User: The target is the DUF7674 domain-containing protein from Ruminococcus.

Target sequence: MIAYAELGAETITDRFPELREQTEAETVDGEFLPHVVFGNVFNRLTAELLMRDGYLSDETLHRIFDMYEEFAAEGDEEVQNLVQVTLLEPLWDDKTIYDRAEKLLGEHTRELWNCIGSYLREPS

Starting nanobody, numbered sequentially: QVQLQESGGGSVQAGGSLKLSCAASGRSFGGRDVGWFRQAPGQDREFVATIDYRGSTNYADSVKGRFTISRDNAKNTGYLQMNSLKPEDTAVYYCAAFVRDPISGIIVLIYWGQGTQVTVSS

Backbone model:
Amino acid sequence: MIAYAELGAETITDRFPELREQTEAETVDGEFLPHVVFGNVFNRLTAELLMRDGYLSDETLHRIFDMYEEFAAEGDEEVQNLVQVTLLEPLWDDKTIYDRAEKLLGEHTRELWNCIGSYLREPS
Amino acid sequence: QVQLQESGGGSVQAGGSLKLSCAASGRSFGGRDVGWFRQAPGQDREFVATIDYRGSTNYADSVKGRFTISRDNAKNTGYLQMNSLKPEDTAVYYCAAFVRDPISGIIVLIYWGQGTQVTVSS
């Protein structure tokens, strides 16, 4: 079980050492706010990677979706809400990004993705 | 981008009832908390009620027992049922959708509606 209270900068930097500077820049006065930090670090990056030709073979993109799946599978309710609301929901903003992101979902992220579908329409 | 639109405001005699609605358009606020706030002329905006994404509710002391907040995630709509209205409830009522850090309580993302006037006459 991954507890929301245990999420910190090292959660990102241990998995993505290359994102250390970005992660530290998003931490405000020593307070780690997961919805802010995870959203600001990953949302633009994920969208950019999903728009590239050859996205299905991008190693960084797969590591990002593996982390989302781990959080969806092993996280408490607050971690699952972080994944659903902050990390997956923005992928519904653009049709290309939506279509491509859907191909990278695992079992647990797909469950959260389907929950989003109960209140959001697919992009056209 | 989430856009919020309130409806259901208006004028009512003291003791009456009104039901406010808050509809999200564009992208949803599902998985977010919904709140109602109000502002009377010359006053700061004050908390009225919240309902979190799991359905748990919280109310200001001044409205407990008279107001009921609810949400319908399938319709992407929040509601505030206001009963036993008093002239002191006269204000512009604002809907908000927000993400709150559950550990610190800090609101990290908030979207506001434009507000709807509620006027309660003696």

Expert: All structures and binding effects here are computed, not measured.

User: What does G30Y+Y53S do?

Expert: Predicted binding is about the same, so the starting nanobody remains the working design. In CDR1, Tyr30 trades glycine's backbone hydrogen bond to the target's Tyr119 for packing against Gln84, Cys115 and Tyr119. In CDR2, Ser53 loses tyrosine's hydrogen bond to the target's Glu78 and its packing on Asn81. The gains and losses may cancel.

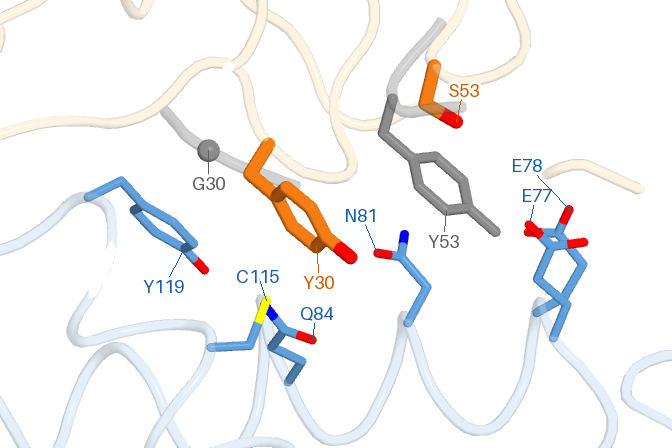
G30Y+Y53S near the target's Glu78, Gln84 and Tyr119, with old side chains gray, new ones orange and target residues blue. In every panel, a dashed line is a polar contact in that particular model; only those that persist from model to model count as bonds in the text.

User: How about G31A+I106F+V108A?

Expert: It scores far below the working design, with no reliable binding mode predicted. Gly31 had a backbone hydrogen bond to the target's Asn81, while CDR3's Ile106 and Val108 shared the target's Leu33. Enlarging one and trimming the other may spoil that hydrophobic fit.

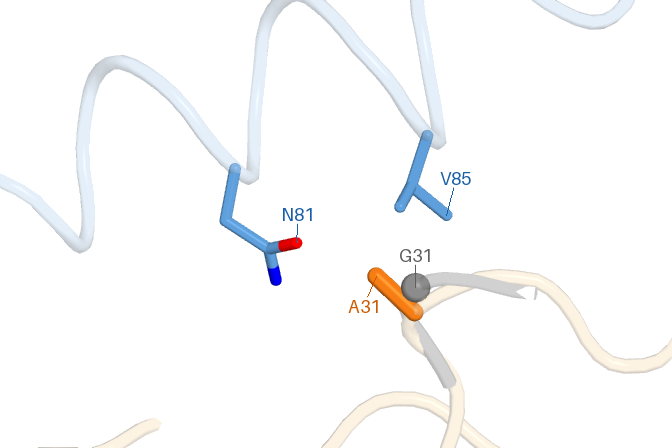
G31A beside the target's Asn81 and Val85.

User: And S28I+V99Y+I103L?

Expert: This is a much poorer predicted binder, and its placement is uncertain. In the working design, Ser28 rests on the target's Tyr119, Val99 on His35, and Ile103 on Tyr4 and Ala5. Tyrosine may be too bulky at 99, though any of the mutations could be responsible.

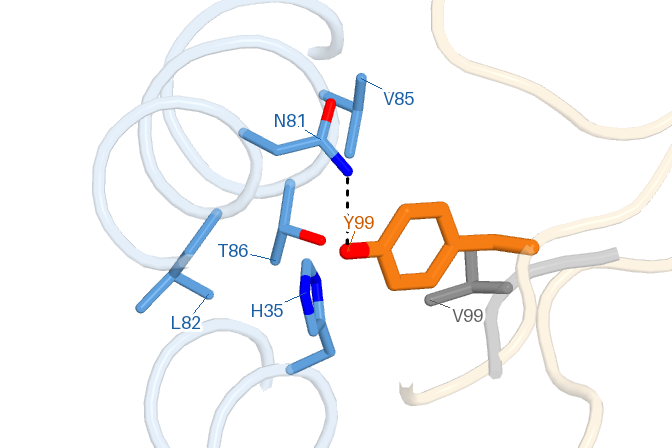
V99Y near the target's His35, Val85 and Thr86.

User: What happens with R27H+V99S+D101Y?

Expert: Predicted binding is far weaker, without a dependable pose. The mutations remove Arg27, which forms a salt bridge with the target's Asp93, and Asp101, which hydrogen-bonds to the target's Tyr4. Serine also offers less surface than valine to the target's His35.

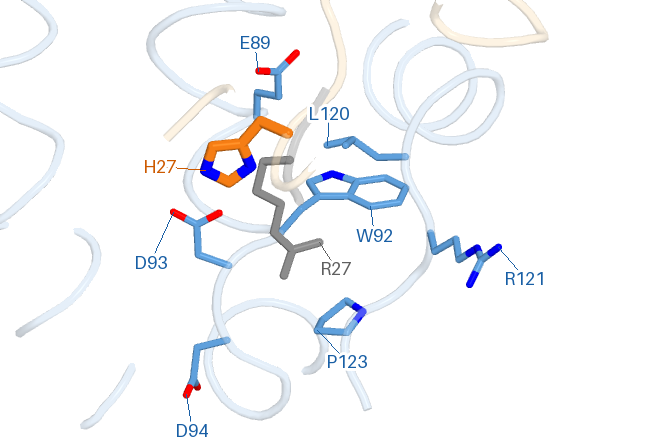
R27H overlaid on the working design's pose, near the target's Glu89, Asp93 and Leu120.

User: What about R27I+D101I, which leaves Val99 alone?

Expert: That also scores far below the working design and finds no convincing pose. Isoleucine can form neither the salt bridge to the target's Asp93 nor the hydrogen bond to Tyr4, suggesting that at least one of these polar contacts matters.

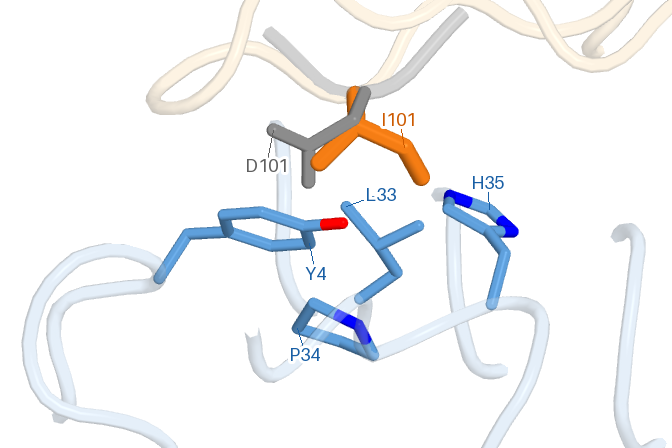
D101I overlaid on the working design's pose, near the target's Tyr4 and Leu33.

User: And V99F+D101A?

Expert: The pair is predicted to diminish binding sharply, even with Arg27 intact. No trustworthy complex emerges, but alanine lacks the carboxylate that engaged the target's Tyr4, and phenylalanine may crowd the spot beside the target's His35.

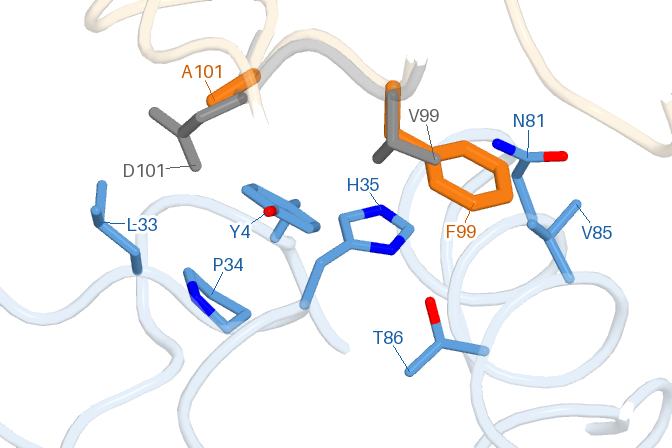
V99F+D101A overlaid on the working design's pose, near the target's Tyr4, Leu33 and His35.

User: How does R27F+R32P+P102K fare?

Expert: It is a far poorer predicted binder, with no clear docking position. Arg27 and Arg32 paired with the target's acidic Asp93 and Glu89, and neither replacement is charged. Lysine also puts a long, charged chain where Pro102 fitted against the target's Tyr4 and Glu78.

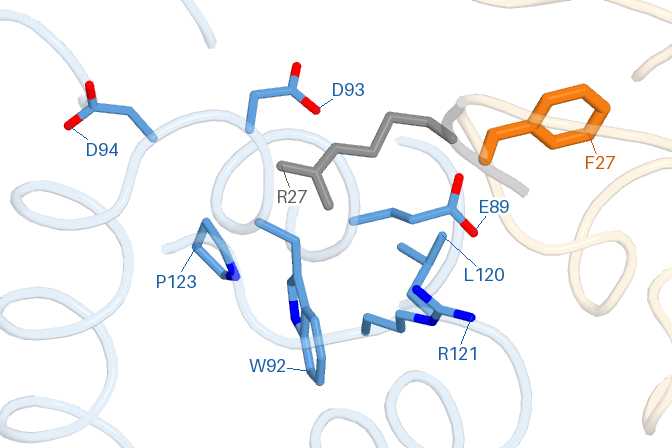
R27F overlaid on the working design's pose, near the target's Glu89, Trp92 and Asp93.

User: What of S28M+G30W+R54N?

Expert: Predicted binding is much weaker, and the pose is unresolved. Asparagine cannot keep Arg54's salt bridges to the target's Glu77 and Glu78. Ser28 and Gly30, both against the target's Tyr119, grow considerably, but Tyr30 was accommodated earlier, so bulk at 30 is not clearly the cause.

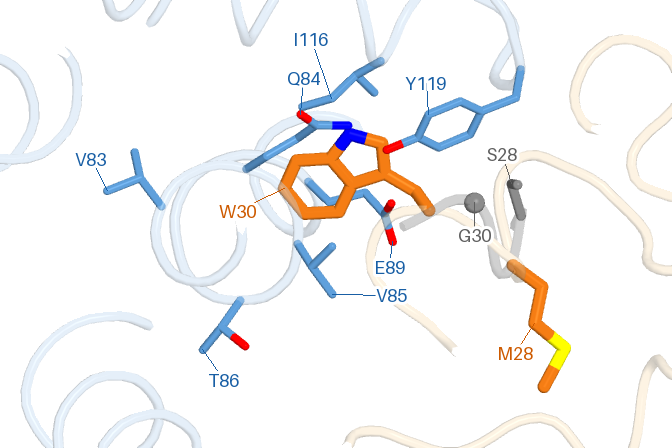
S28M+G30W overlaid on the working design's pose, near the target's Val85, Glu89 and Tyr119.

User: What does P102A+I103V do?

Expert: It scores above the starting nanobody and becomes the working design. The smaller residues keep the same partners on the target: Tyr4 and Glu78 for Ala102, Tyr4 and Ala5 for Val103. The binder's Asp101 now also packs against Tyr4, while Ile106 leaves the target's Leu33. A slimmer, more flexible CDR3 tip may settle better against this helix.

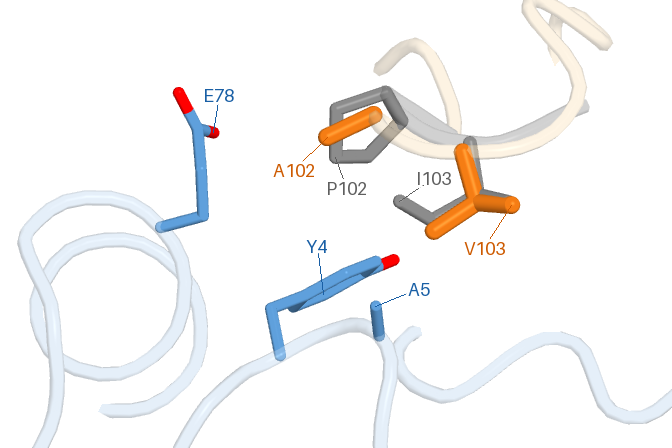
P102A+I103V against the target's Tyr4, Ala5 and Glu78.

User: And V99Y+V103M on that background?

Expert: This variant falls far below the working design in predicted binding and has no reliable pose. Compact valines against the target's His35, Tyr4 and Ala5 give way to larger side chains, which may not fit. Val99 has not been changed alone, so its share is uncertain.

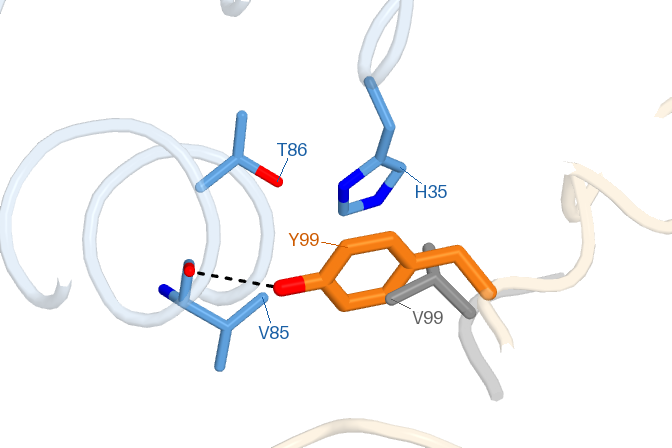
V99Y beside the target's His35, Val85 and Thr86.

User: How about Y53L+N58D+I110F?

Expert: It is a better predicted binder, and all three mutations are carried forward. Tyr53 contacted the target's Glu78 and Asn81, whereas Leu53 packs on Tyr119, a natural partner for a hydrophobic side chain. Gly31's backbone hydrogen bond moves from the target's Asn81 to Glu89, and Ile106 regains Leu33, while Arg27 and Ser28 lose their packing on the target's Leu120 and Tyr119. The nanobody seems to reseat. Positions 58 and 110 make no steady contact before or after, but could contribute indirectly.

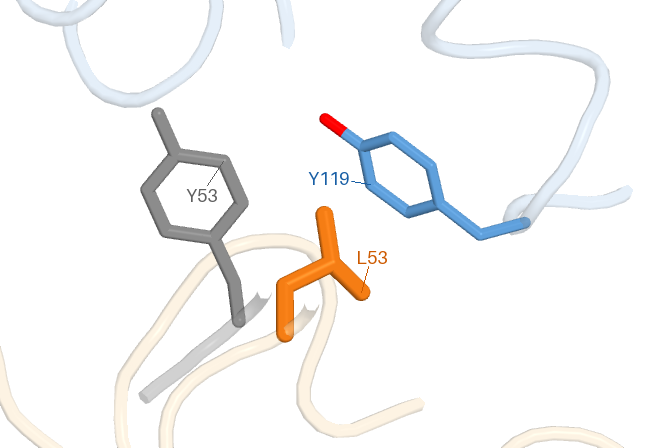
Y53L beside the target's Tyr119, with the old binder overlaid on the new pose.

User: What happens with S28T+I106R+I107G?

Expert: These mutations are predicted to boost binding and join the working design. Ser28 only grazed the target, while Thr28, with its extra methyl, packs on Leu120. Ile106 lay against the target's Glu31 and Leu33, and Arg106 instead forms a salt bridge with Glu31, plausibly a better match for that acidic loop. Neither isoleucine nor glycine at 107 has a lasting contact.

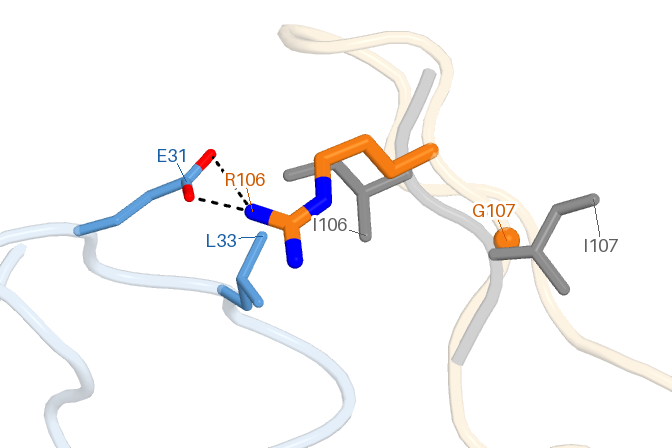
I106R+I107G near the target's Glu31 and Leu33.

User: And G31H+L53S+R106I?

Expert: Predicted binding is far weaker. His31 gives up glycine's backbone hydrogen bond to the target's Glu89, but hydrogen-bonds to Gln84 and packs on Val85 and Tyr119, and the binder's Arg32 gains a salt bridge with Glu89. Meanwhile Ser53 loses the packing on the target's Tyr119, and Ile106 merely brushes Glu31. Those losses may outweigh the new contacts.

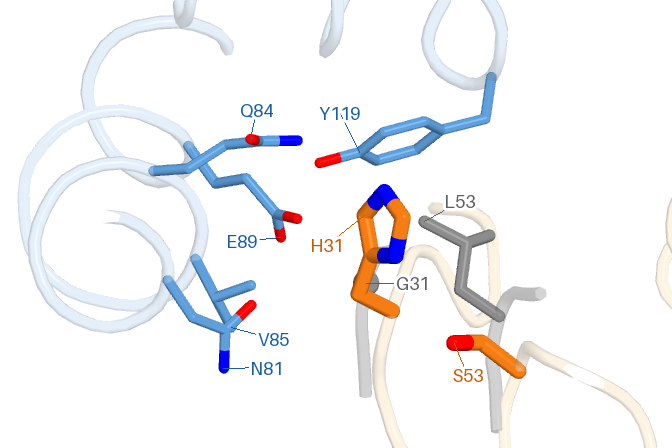
G31H+L53S near the target's Gln84, Val85, Glu89 and Tyr119.

User: What about D101N+V103R?

Expert: It is a much poorer predicted binder, with no credible pose. Asparagine keeps the size of Asp101 but drops its charge, which may weaken the hydrogen bond to the target's Tyr4. Arginine brings length and charge where Val103 made nonpolar contact with the target's Tyr4 and Ala5. Either could explain the drop.

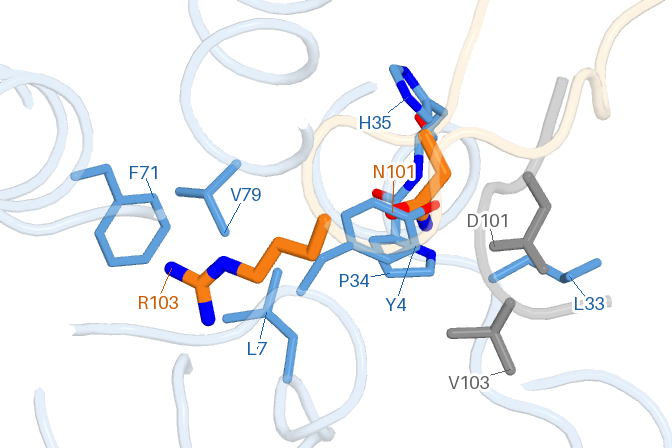
D101N+V103R overlaid on the working design's pose, near the target's Tyr4, Leu7 and Leu33.

User: How does R27E+G30D+L53F fare?

Expert: It scores far below the working design and cannot be placed with confidence. Arg27 by now bridges the target's Glu89 and Asp93, and Gly30 lies close to Glu89, so acids at these positions probably meet repulsion. Phenylalanine may also fit the target's Tyr119 differently from leucine.

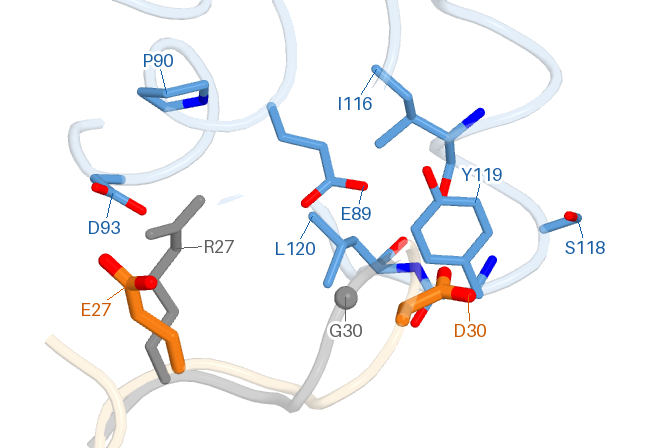
R27E+G30D overlaid on the working design's pose, near the target's Glu89, Asp93 and Tyr119.

User: Which design comes out best?

Expert: The one carrying S28T+Y53L+N58D+P102A+I103V+I106R+I107G+I110F, a far better predicted binder than the start, with a confidently modelled interface.

Its sequence is: QVQLQESGGGSVQAGGSLKLSCAASGRTFGGRDVGWFRQAPGQDREFVATIDLRGSTDYADSVKGRFTISRDNAKNTGYLQMNSLKPEDTAVYYCAAFVRDAVSGRGVLFYWGQGTQVTVSS

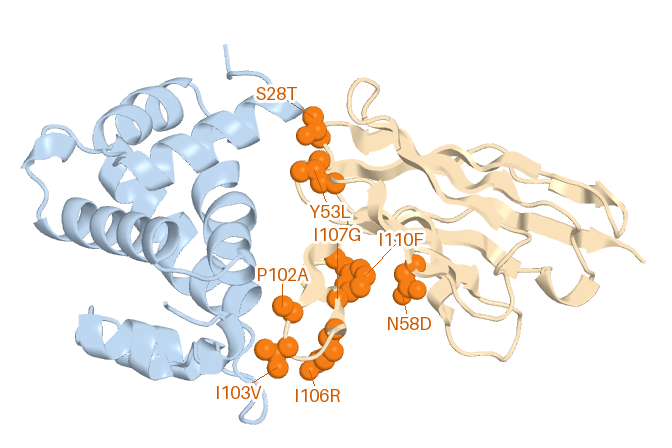
The final complex, with the target pale blue, the binder pale orange and side chains that differ from the start as orange spheres.

User: What does this target want from a binder?

Expert: The predictions favor positive charges facing its acidic residues: the binder's Arg27 at Glu89 and Asp93, Arg54 at Glu77, and Arg106 at Glu31.

They also favor a compact CDR3. Asp101 hydrogen-bonds to the target's Tyr4, small Ala102 and Val103 pack around Tyr4 and Ala5, and aliphatic Val99, Val108 and Leu109 cover the target's His35 and Val36. Elsewhere, Leu53 and Thr28 supply modest packing on the target's Tyr119 and Leu120, and Gly31 offers its backbone to Glu89.

Because mutations always came in groups, these single-position preferences are inferences. The predictions argue against replacing Arg27, Arg54 or Asp101, putting aromatics at 99 or long side chains at 102 and 103, and placing acids opposite the target's Glu89 and Asp93.